# Fitting a Helical Minibinder to ALG13

A phenylalanine projects from a helix near the C-terminus of ALG13, a UDP-N-acetylglucosamine transferase subunit from Agaricomycotina. All three helices of a 75-residue minibinder meet around its ring. The structures and binding changes described here are computed from predicted interfaces, and none is measured.

Target sequence: MIAFVTVGSTTFDPLVEAAVSDEFLEALLDKGFKRLIVQRGRSDLKLKGIPESGNSVTLHRRGIDIELWKYKPSLRTEMEMSNLVISHAGSGTIIEALRLHKPLIVVPNPTLLDDHQQELAQALDGLGYLKTSTASDLARTLSTFDTEKIVTFPPIDGSRFARLVDEEVGYQ

Starting binder: GLEEQKEEIKKELVEIRDLFVKIFVEKDSSQEEVKELYEMMKEAFEKIPKLLPNKKFIEEFQEQITIVQLYALSN

Predicted structure:
């Protein structure tokens, strides 16, 4: 199985560090994952035990084959091939993963002054479409993540919404 | 009075419904219209629990706000 971690085009060092931590790699292996792809975005942070490279690094650690790179024009291939997506709270990435019916963990970036990211992620979690986490809790969140309990994200249905309103205002 | 406020919120809901259908069924929209729909739904929802205390409607309407918010921020 393949796990894909993405921060989009942002800098989110805590999530990148958590993604390659021993605790997270052990949780991945326990869940049956053998590959981890980490798209680290604009981060130049040196990661302990990982060689510095321009664009791409591959290594094997704790039974996991790890590939790290900064950016690609599209992340569609990685999402399609993955069995789990772990994402910053970018709404475009959330929609894409949910439409592909991928199990999704969302980690809002606490250093951004956009309260809407956290509010939206928490609301989607409350509806059962995904799980939210923090960088520090990521391994624990994965260990308890039950993909069988995730609610399938529905396509938007304008007819259903119209009926909902019509019933309430007395047009039925 | 209260009955006038109920009729006003029902008219607002019909406007929201029509914009929702325009955007998501007729596919005739801009990103600004999606954001406008989201704000209209949020403003209406501040009044709905008091004026239209139907638990099923409140819960389903709130779910649709969350889904519309995702579209408003993703485009």
């Amino acid at each position: 199985m393949i796990a894909f971690v993405t921060v989009g085009s942002t800098t989110f060092d805590p999530l990148v560090e958590a993604a390659v931590s021993d605790e997270f790699l052990e949780a991945l292996l326990d869940k049956g994952f053998k590959r981890l792809i980490v798209q680290r975005g604009r981060s130049d942070l040196k990661l302990k035990g990982i060689p510095e490279s321009g664009n791409s690094v591959t290594l094997h650690r704790r039974g996991i084959d790890i590939e790290l790179w900064k950016y690609k024009p599209s992340l569609r291939t990685e999402m399609e091939m993955s069995n789990l997506v772990i994402s910053h709270a970018g709404s475009g990435t959330i929609i894409e993963a949910l439409r592909l019916h991928k199990p999704l963990i969302v980690v809002p970036n606490p250093t951004l002054l956009d309260d809407h990211q956290q509010e939206l992620a928490q609301a989607l979690d409350g509806l059962g479409y995904l799980k939210t986490s923090t960088a520090s809790d990521l391994a624990r969140t994965l260990s308890t993540f039950d993909t069988e309990k995730i609610v399938t994200f529905p396509p938007i249905d304008g007819s259903r919404f119209a009926r909902l309103v019509d019933e309430e205002v007395g047009y039925q | 009075g209260l009955e006038e406020q109920k009729e006003e919120i029902k008219k607002e809901l019909v406007e929201i419904r029509d914009l929702f259908v325009k955007i998501f069924v007729e596919k005739d929209s801009s990103q600004e219209e999606v954001k406008e729909l989201y704000e209209m739904m949020k403003e209406a929802f501040e009044k709905i629990p008091k004026l239209l205390p139907n638990k099923k409607f409140i819960e389903e309407f709130q779910e649709q706000i969350t889904i519309v918010q995702l579209y408003a921020l993703s485009n």

That residue is target Phe161, surrounded by binder Ile16, Phe20, Met41, Phe61 and Gln64. Nearby, binder Arg17 and Glu60 form salt bridges with target Asp166 and Arg160, respectively. The binder's third helix continues across a hydrophobic patch that includes target Ile94, Ile95, Leu120 and Leu124. Each mutant is made from, and compared with, the working design, meaning the best binder so far.

## 1. Mutant L13R/F20I/L52M/I67V

The L13R/F20I/L52M/I67V mutant is predicted to bind far less tightly than the working design. In the starting binder, Phe20 rests against target Ile156, Gly158 and Phe161, while Leu13, Leu52 and Ile67 touch target Val169, Glu168 and Ile156, respectively. The mutant cannot be placed reliably, so its contacts are unknown. Losing an aromatic ring and putting a charge at a nonpolar contact are both plausible costs. The starting design stays.

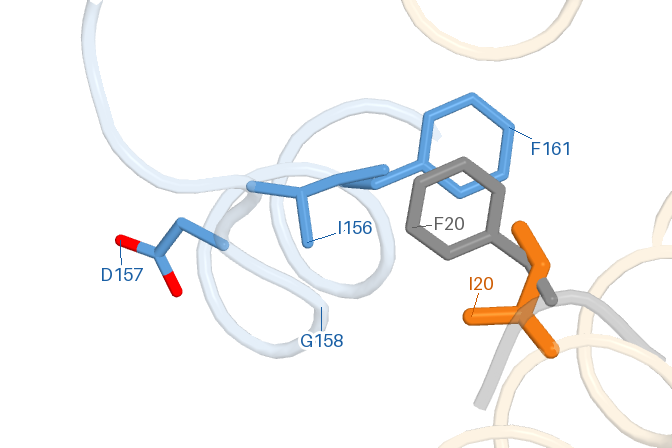
F20I is laid onto the earlier design's pose, with the old side chain gray, the new one orange, and target Ile156, Gly158 and Phe161 blue. Only one of the repeated predictions is pictured each time, with dashes for its possible hydrogen bonds; the discussion ignores those that don't recur across predictions.

## 2. Mutant F57G/E60Q/E63L/T66R

It seems that F57G/E60Q/E63L/T66R, when placed in the working design, is highly unfavorable to predicted binding. All four replacements lie in the third helix. There, binder Phe57 and Glu60 cover target Leu164, Glu63 hydrogen-bonds to target Tyr129, and Thr66 fits against target Ala123, Leu124 and Leu127. No dependable complex emerges, and the set is dropped. Glycine may remove packing and loosen the helix, while arginine may be too large and polar for the threonine's place.

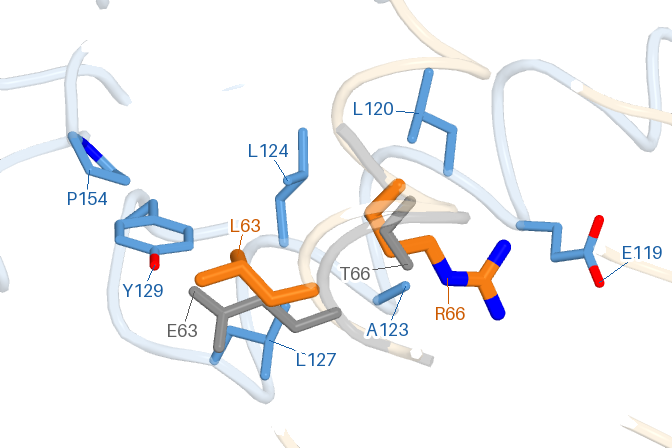
T66R and E63L are shown with target Ala123, Leu124, Leu127 and Tyr129.

## 3. Mutant F20L/L52I/L70F/Y71N

Binding is modelled for F20L/L52I/L70F/Y71N, which hurts it severely. Binder Leu70 sits among target Ser91, Ile94, Ile95, Leu120, Leu124 and Phe153. Its phenylalanine replacement gains target Leu98 but leaves Ser91, Leu120 and Leu124. Binder Asn71 lacks the tyrosine's hydrogen bond to target Arg99, Leu20 loses target Ile156, and Ile52 keeps target Glu168. Backbone hydrogen bonds from binder Leu73 and Ser74 to target Ser91 also vanish, suggesting that the helix end is displaced. Nothing is carried forward.

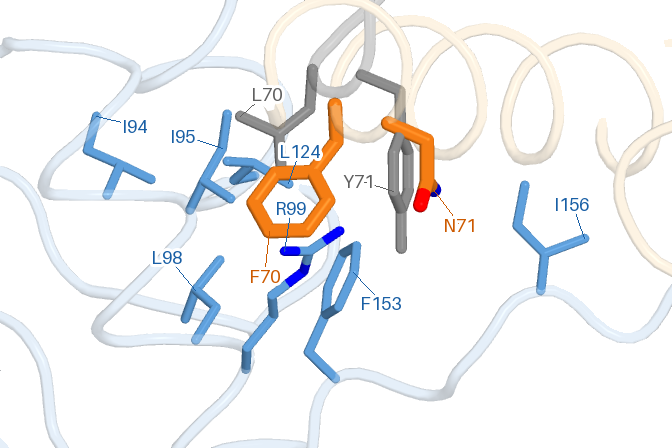
L70F and Y71N are shown with target Ile94, Ile95, Leu98, Arg99 and Phe153.

## 4. Mutant V14I/R17E/E60Q/Q64M

The V14I/R17E/E60Q/Q64M mutant is expected to bind about as tightly as the working design, which is retained. Binder Glu17 still lies against target Ala162 and Val165, but now faces target Asp166 with a like charge. Binder Gln60 keeps target Leu164 and gives up the bridge to Arg160. Meanwhile binder Ile14 makes fuller contact with target Val169 and Tyr171, and Met64 stays on target Phe161. Either these salt bridges contribute little, or added nonpolar packing offsets their loss.

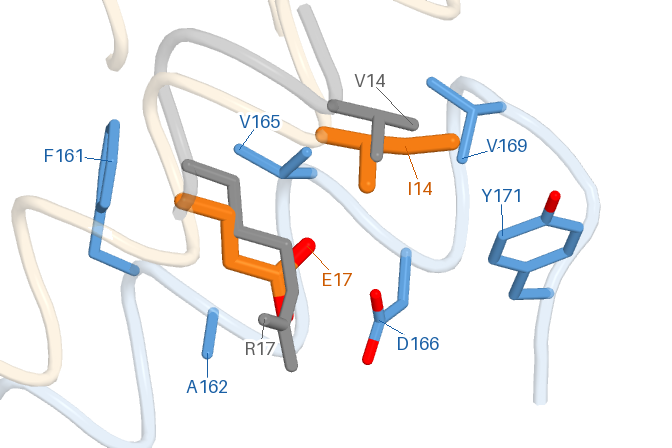
R17E and V14I are shown with target Val165, Asp166, Val169 and Tyr171.

## 5. Mutant K10V/M41E/F57L/L70E

Placed in the working design, K10V/M41E/F57L/L70E appears very unfavorable to computed binding. Binder Lys10 originally touches target Val169, and Phe57 meets target Leu164 and Glu168. The mutant's position is uncertain, but the glutamates are the likeliest trouble. They replace binder Met41, beside target Phe161, and binder Leu70, in the hydrophobic patch, where a carboxylate would shed water with little compensation. The set is discarded.

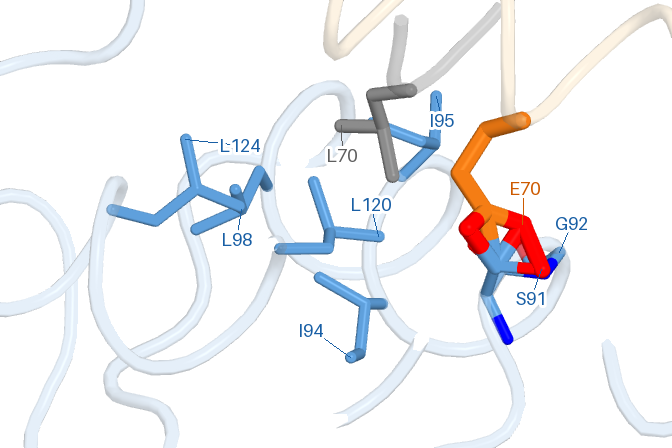
L70E is shown with target Ile94, Ile95, Leu120 and Leu124.

## 6. Mutant L13W/F57Q/E63Y/T66F

Binding is computed for L13W/F57Q/E63Y/T66F, which weakens it greatly. Aromatic rings replace binder Leu13, on target Val169, and binder Glu63 and Thr66, both on target Leu127. Glutamine removes the ring that covers target Leu164. Crowding in one place and lost packing in another could be responsible, although there is no trustworthy structure to confirm it. The working design is unchanged.

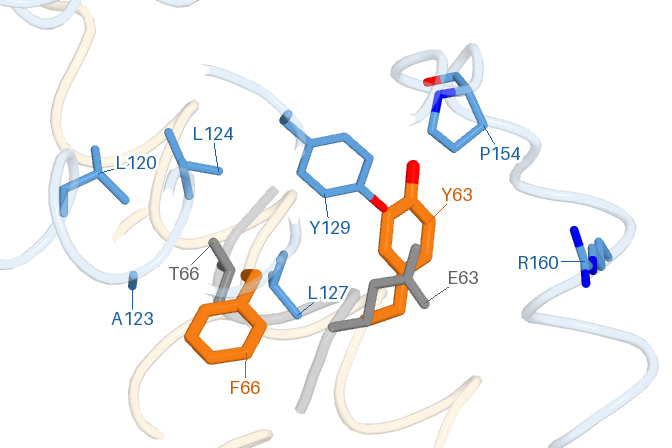
T66F and E63Y are shown with target Ala123, Leu124, Leu127 and Tyr129.

## 7. Mutant K10W/F57Y/I67F

The K10W/F57Y/I67F mutant is predicted to hold the target much less tightly and is set aside. Binder Trp10 and Tyr57 keep their predecessors' partners, while Phe67 extends beyond target Ile156 to Tyr129, Phe153 and Pro154. Elsewhere, binder Leu13 leaves target Val169, and binder Asn54 loses its hydrogen bond to target Glu168. The added bulk may shift the binder, so that local gains cost contacts farther away.

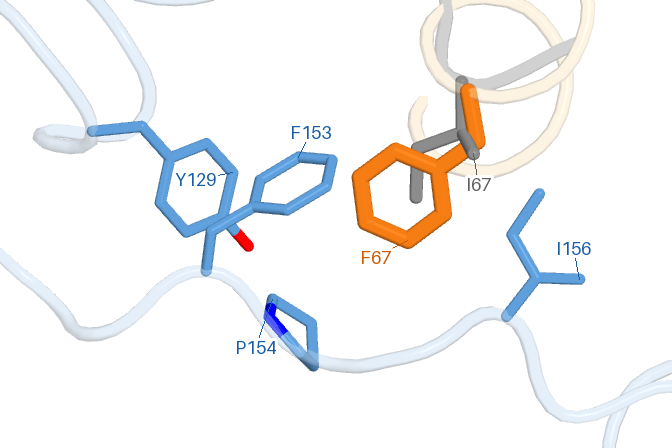
I67F is shown with target Tyr129, Phe153, Pro154 and Ile156.

## 8. Mutant K10V/N54K/T66W/S74L

It seems that K10V/N54K/T66W/S74L is strongly unfavorable to modelled binding. Binder Val10 keeps target Val169, loop residue Lys54 trades a hydrogen bond for a salt bridge with target Glu168, and Leu74 meets target Ile95 without the backbone bond to Ser91. Binder Trp66 reaches target Leu120 and Ala123 but abandons Leu124 and Leu127. As in mutants 2 and 6, position 66 may lack room for a large side chain. The set is not kept.

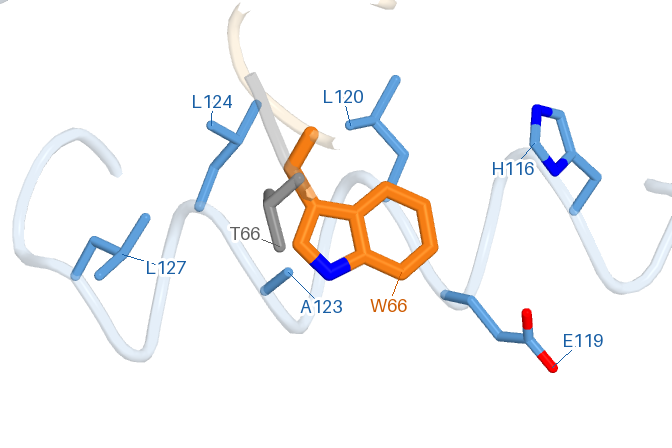
T66W is shown with target Leu120, Ala123, Leu124 and Leu127.

## 9. Mutant I9E/V25L/E63K

Binding is evaluated for I9E/V25L/E63K, which is predicted to help. Binder position 9 has no steady target contact before or after, and Leu25 only grazes target Gly158 and Ser159, whereas valine rested on Gly158. Binder Lys63 stays against target Leu127 but loses the hydrogen bond to Tyr129. These contacts do not explain the gain. All three replacements enter the working design.

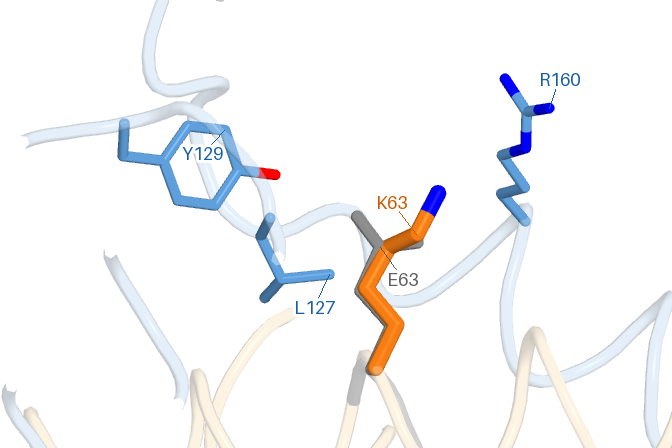
E63K is shown with target Leu127, Tyr129 and Arg160.

## 10. Mutant V14L/R17A/Y71Q

The V14L/R17A/Y71Q mutant is expected to bind far more weakly than the new working design. Binder Leu14 adds contact with target Val169, but Ala17 keeps only target Val165, losing Ala162 and Asp166. Binder Gln71 preserves the hydrogen bond to target Arg99 while losing the ring's packing against Ile95 and Arg99. Since mutant 4 tolerates losing the bridge to target Asp166, reduced packing is the likelier cause. The replacements are dropped.

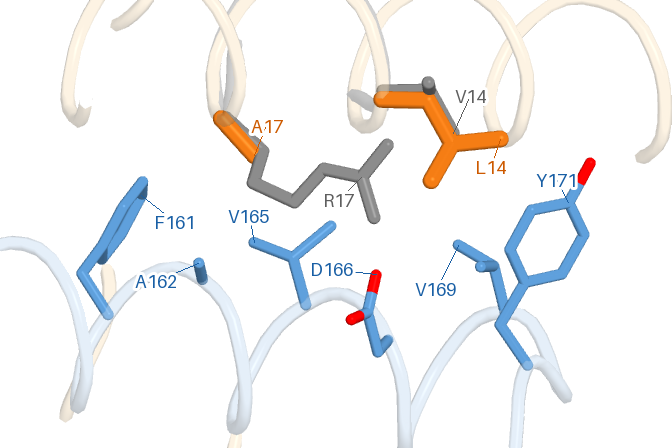
R17A and V14L are shown with target Ala162, Val165, Asp166, Val169 and Tyr171.

## 11. Mutant I67K/Q69E/L73I

In the working design, I67K/Q69E/L73I looks highly unfavorable to predicted binding and is not adopted. The old contacts survive: binder Lys67 touches target Ile156 and now Tyr129, Glu69 remains on target Leu120, and Ile73 adds packing to the backbone bond with target Ser91. The penalty may instead be electrostatic, with lysine in nonpolar surroundings and glutamate facing the helix that bears target Glu119.

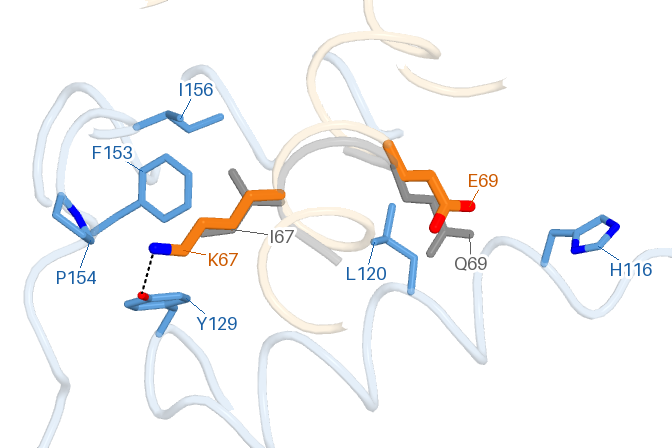
I67K and Q69E are shown with target Leu120, Tyr129 and Ile156.

## 12. Mutant L13T/R17E/V68F/L73H

Binding is modelled for L13T/R17E/V68F/L73H, which reduces it sharply. Beforehand, binder Leu13 touches target Val169, Arg17 pairs with target Asp166, Val68 brushes target Ile156, and the Leu73 backbone bonds to target Ser91. The mutant has no reliable docked arrangement, leaving the cause open. R17E is tolerated in mutant 4, so the accompanying replacements probably matter. The working design stands.

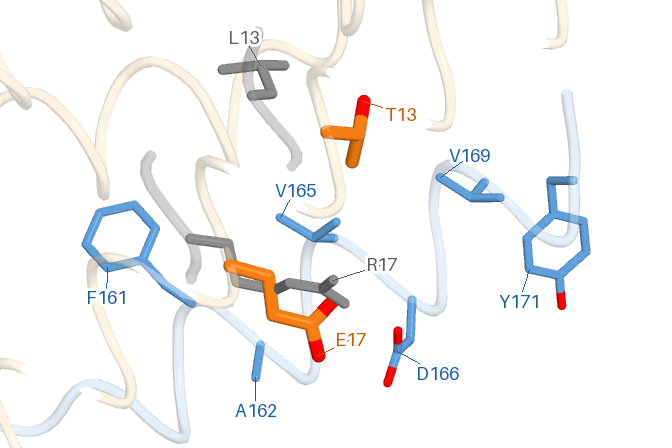
R17E and L13T are shown with target Ala162, Val165, Asp166 and Val169.

## 13. Mutant L13M/M41F/L52E/F57W

The L13M/M41F/L52E/F57W mutant is computed to bind much less tightly and is discarded. Its contacts cannot be assigned with confidence. Binder Met41 normally meets target Phe161, and Phe57 covers target Leu164, Val165 and Glu168, so larger side chains may crowd this helix. Binder Glu52 could also repel target Glu168, and Met13 may fit target Val169 differently.

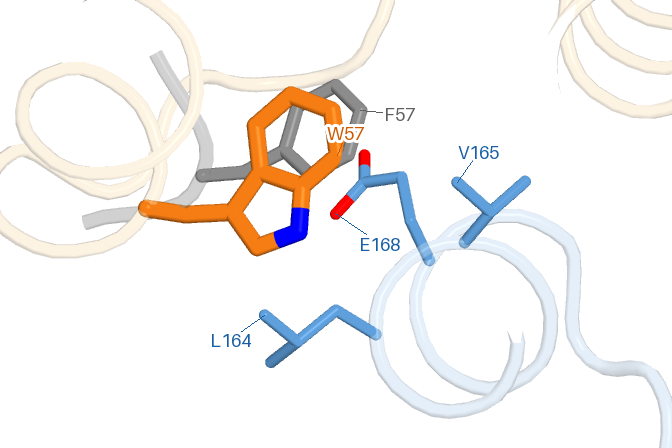
F57W is shown with target Leu164, Val165 and Glu168.

## 14. Mutant K56R/Q69R/L73M/S74A

It seems that K56R/Q69R/L73M/S74A, placed in the working design, is favorable to predicted binding. Binder Lys56 has no steady partner, whereas Arg56 forms a salt bridge with target Glu167. Binder Arg69 keeps target Leu120 and adds a hydrogen bond to His116 and a bridge to Glu119. Binder positions 73 and 74 lose their backbone bonds to target Ser91, but Met73 lies along target His116, Gln117 and Leu120, and Ala74 still touches target Ser91. Long, flexible side chains apparently extend the rim of the interface, though no single replacement can be credited. All four are carried forward.

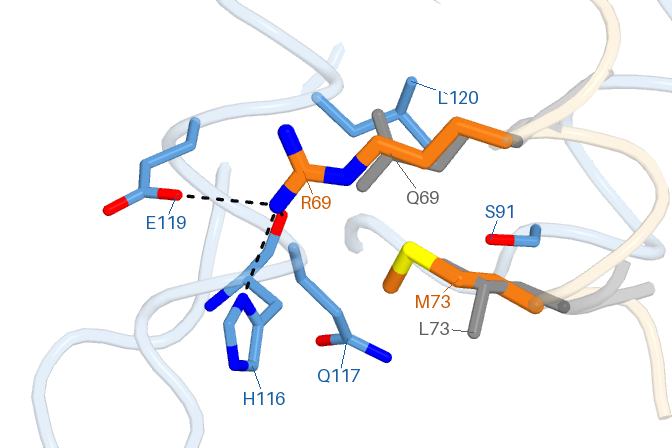
L73M and Q69R are shown with target His116, Gln117, Glu119 and Leu120.

## 15. Mutant R17M/F57M/E60Y

Binding is computed for R17M/F57M/E60Y, which hurts it greatly. Binder Met17 and Tyr60 lose the bridges to target Asp166 and Arg160, and Met57 loses target Glu168. Binder Tyr60 now lies against target Arg160, Phe161 and Leu164, while binder Met41 and Gln64 leave Phe161 and Leu13 leaves target Val169. Mutant 4 also lacks both bridges, so disturbed packing is the more probable explanation. The working design is retained.

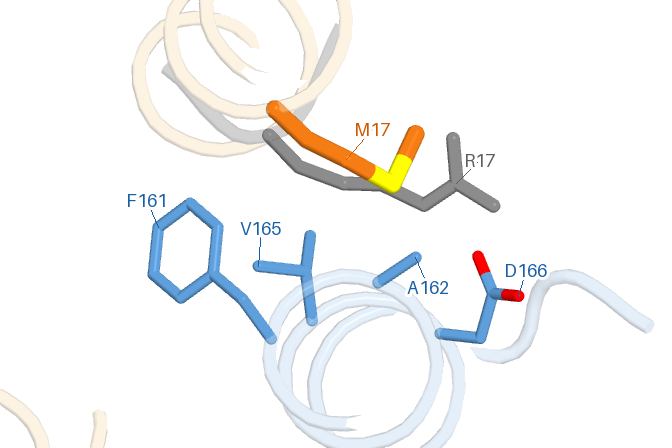
R17M is shown with target Phe161, Ala162, Val165 and Asp166.

## What ALG13 asks of a binder

The best design overall combines mutants 9 and 14 as I9E/V25L/K56R/E63K/Q69R/L73M/S74A. It is predicted to bind more tightly than the start, through a confidently modelled interface.

Final binder: GLEEQKEEEKKELVEIRDLFVKIFLEKDSSQEEVKELYEMMKEAFEKIPKLLPNKRFIEEFQKQITIVRLYAMAN

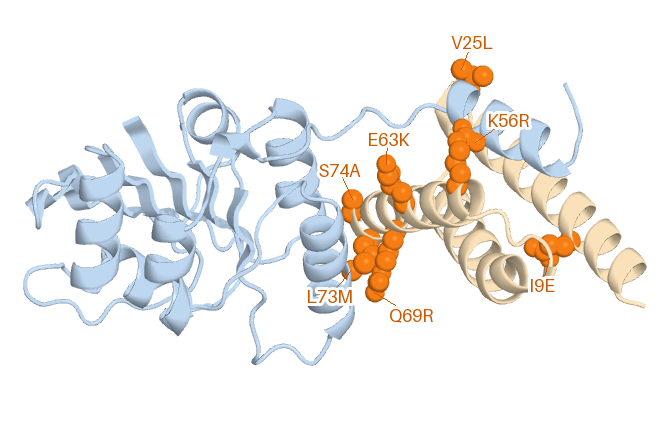
The final complex is shown with the target pale blue, the binder pale orange, and side chains that differ from the start as orange spheres.

The predictions favor preserving two packed regions. Binder Ile16, Phe20, Met41, Phe61 and Gln64 enclose target Phe161, with binder Phe57 alongside. Farther along the third helix, the preferred pattern is a small residue at 66, aliphatic side chains at 67 and 70, and a tyrosine at 71 that both packs against and hydrogen-bonds to target Arg99.

At the rim, the predictions favor binder arginines at 56 and 69, facing target Glu167 and Glu119, together with Met73 and Ala74. Binder Glu9, Leu25 and Lys63 are favored as a group, for unclear reasons. The salt bridges from binder positions 17 and 60 appear dispensable in at least one combination.

Because every mutant carries several replacements, the cautions are inferences. The predictions argue against charges at binder positions 13, 41, 67 and 70, large rings at 66, 67 and 70, and removal of the aromatic side chains at 20, 57 and 71.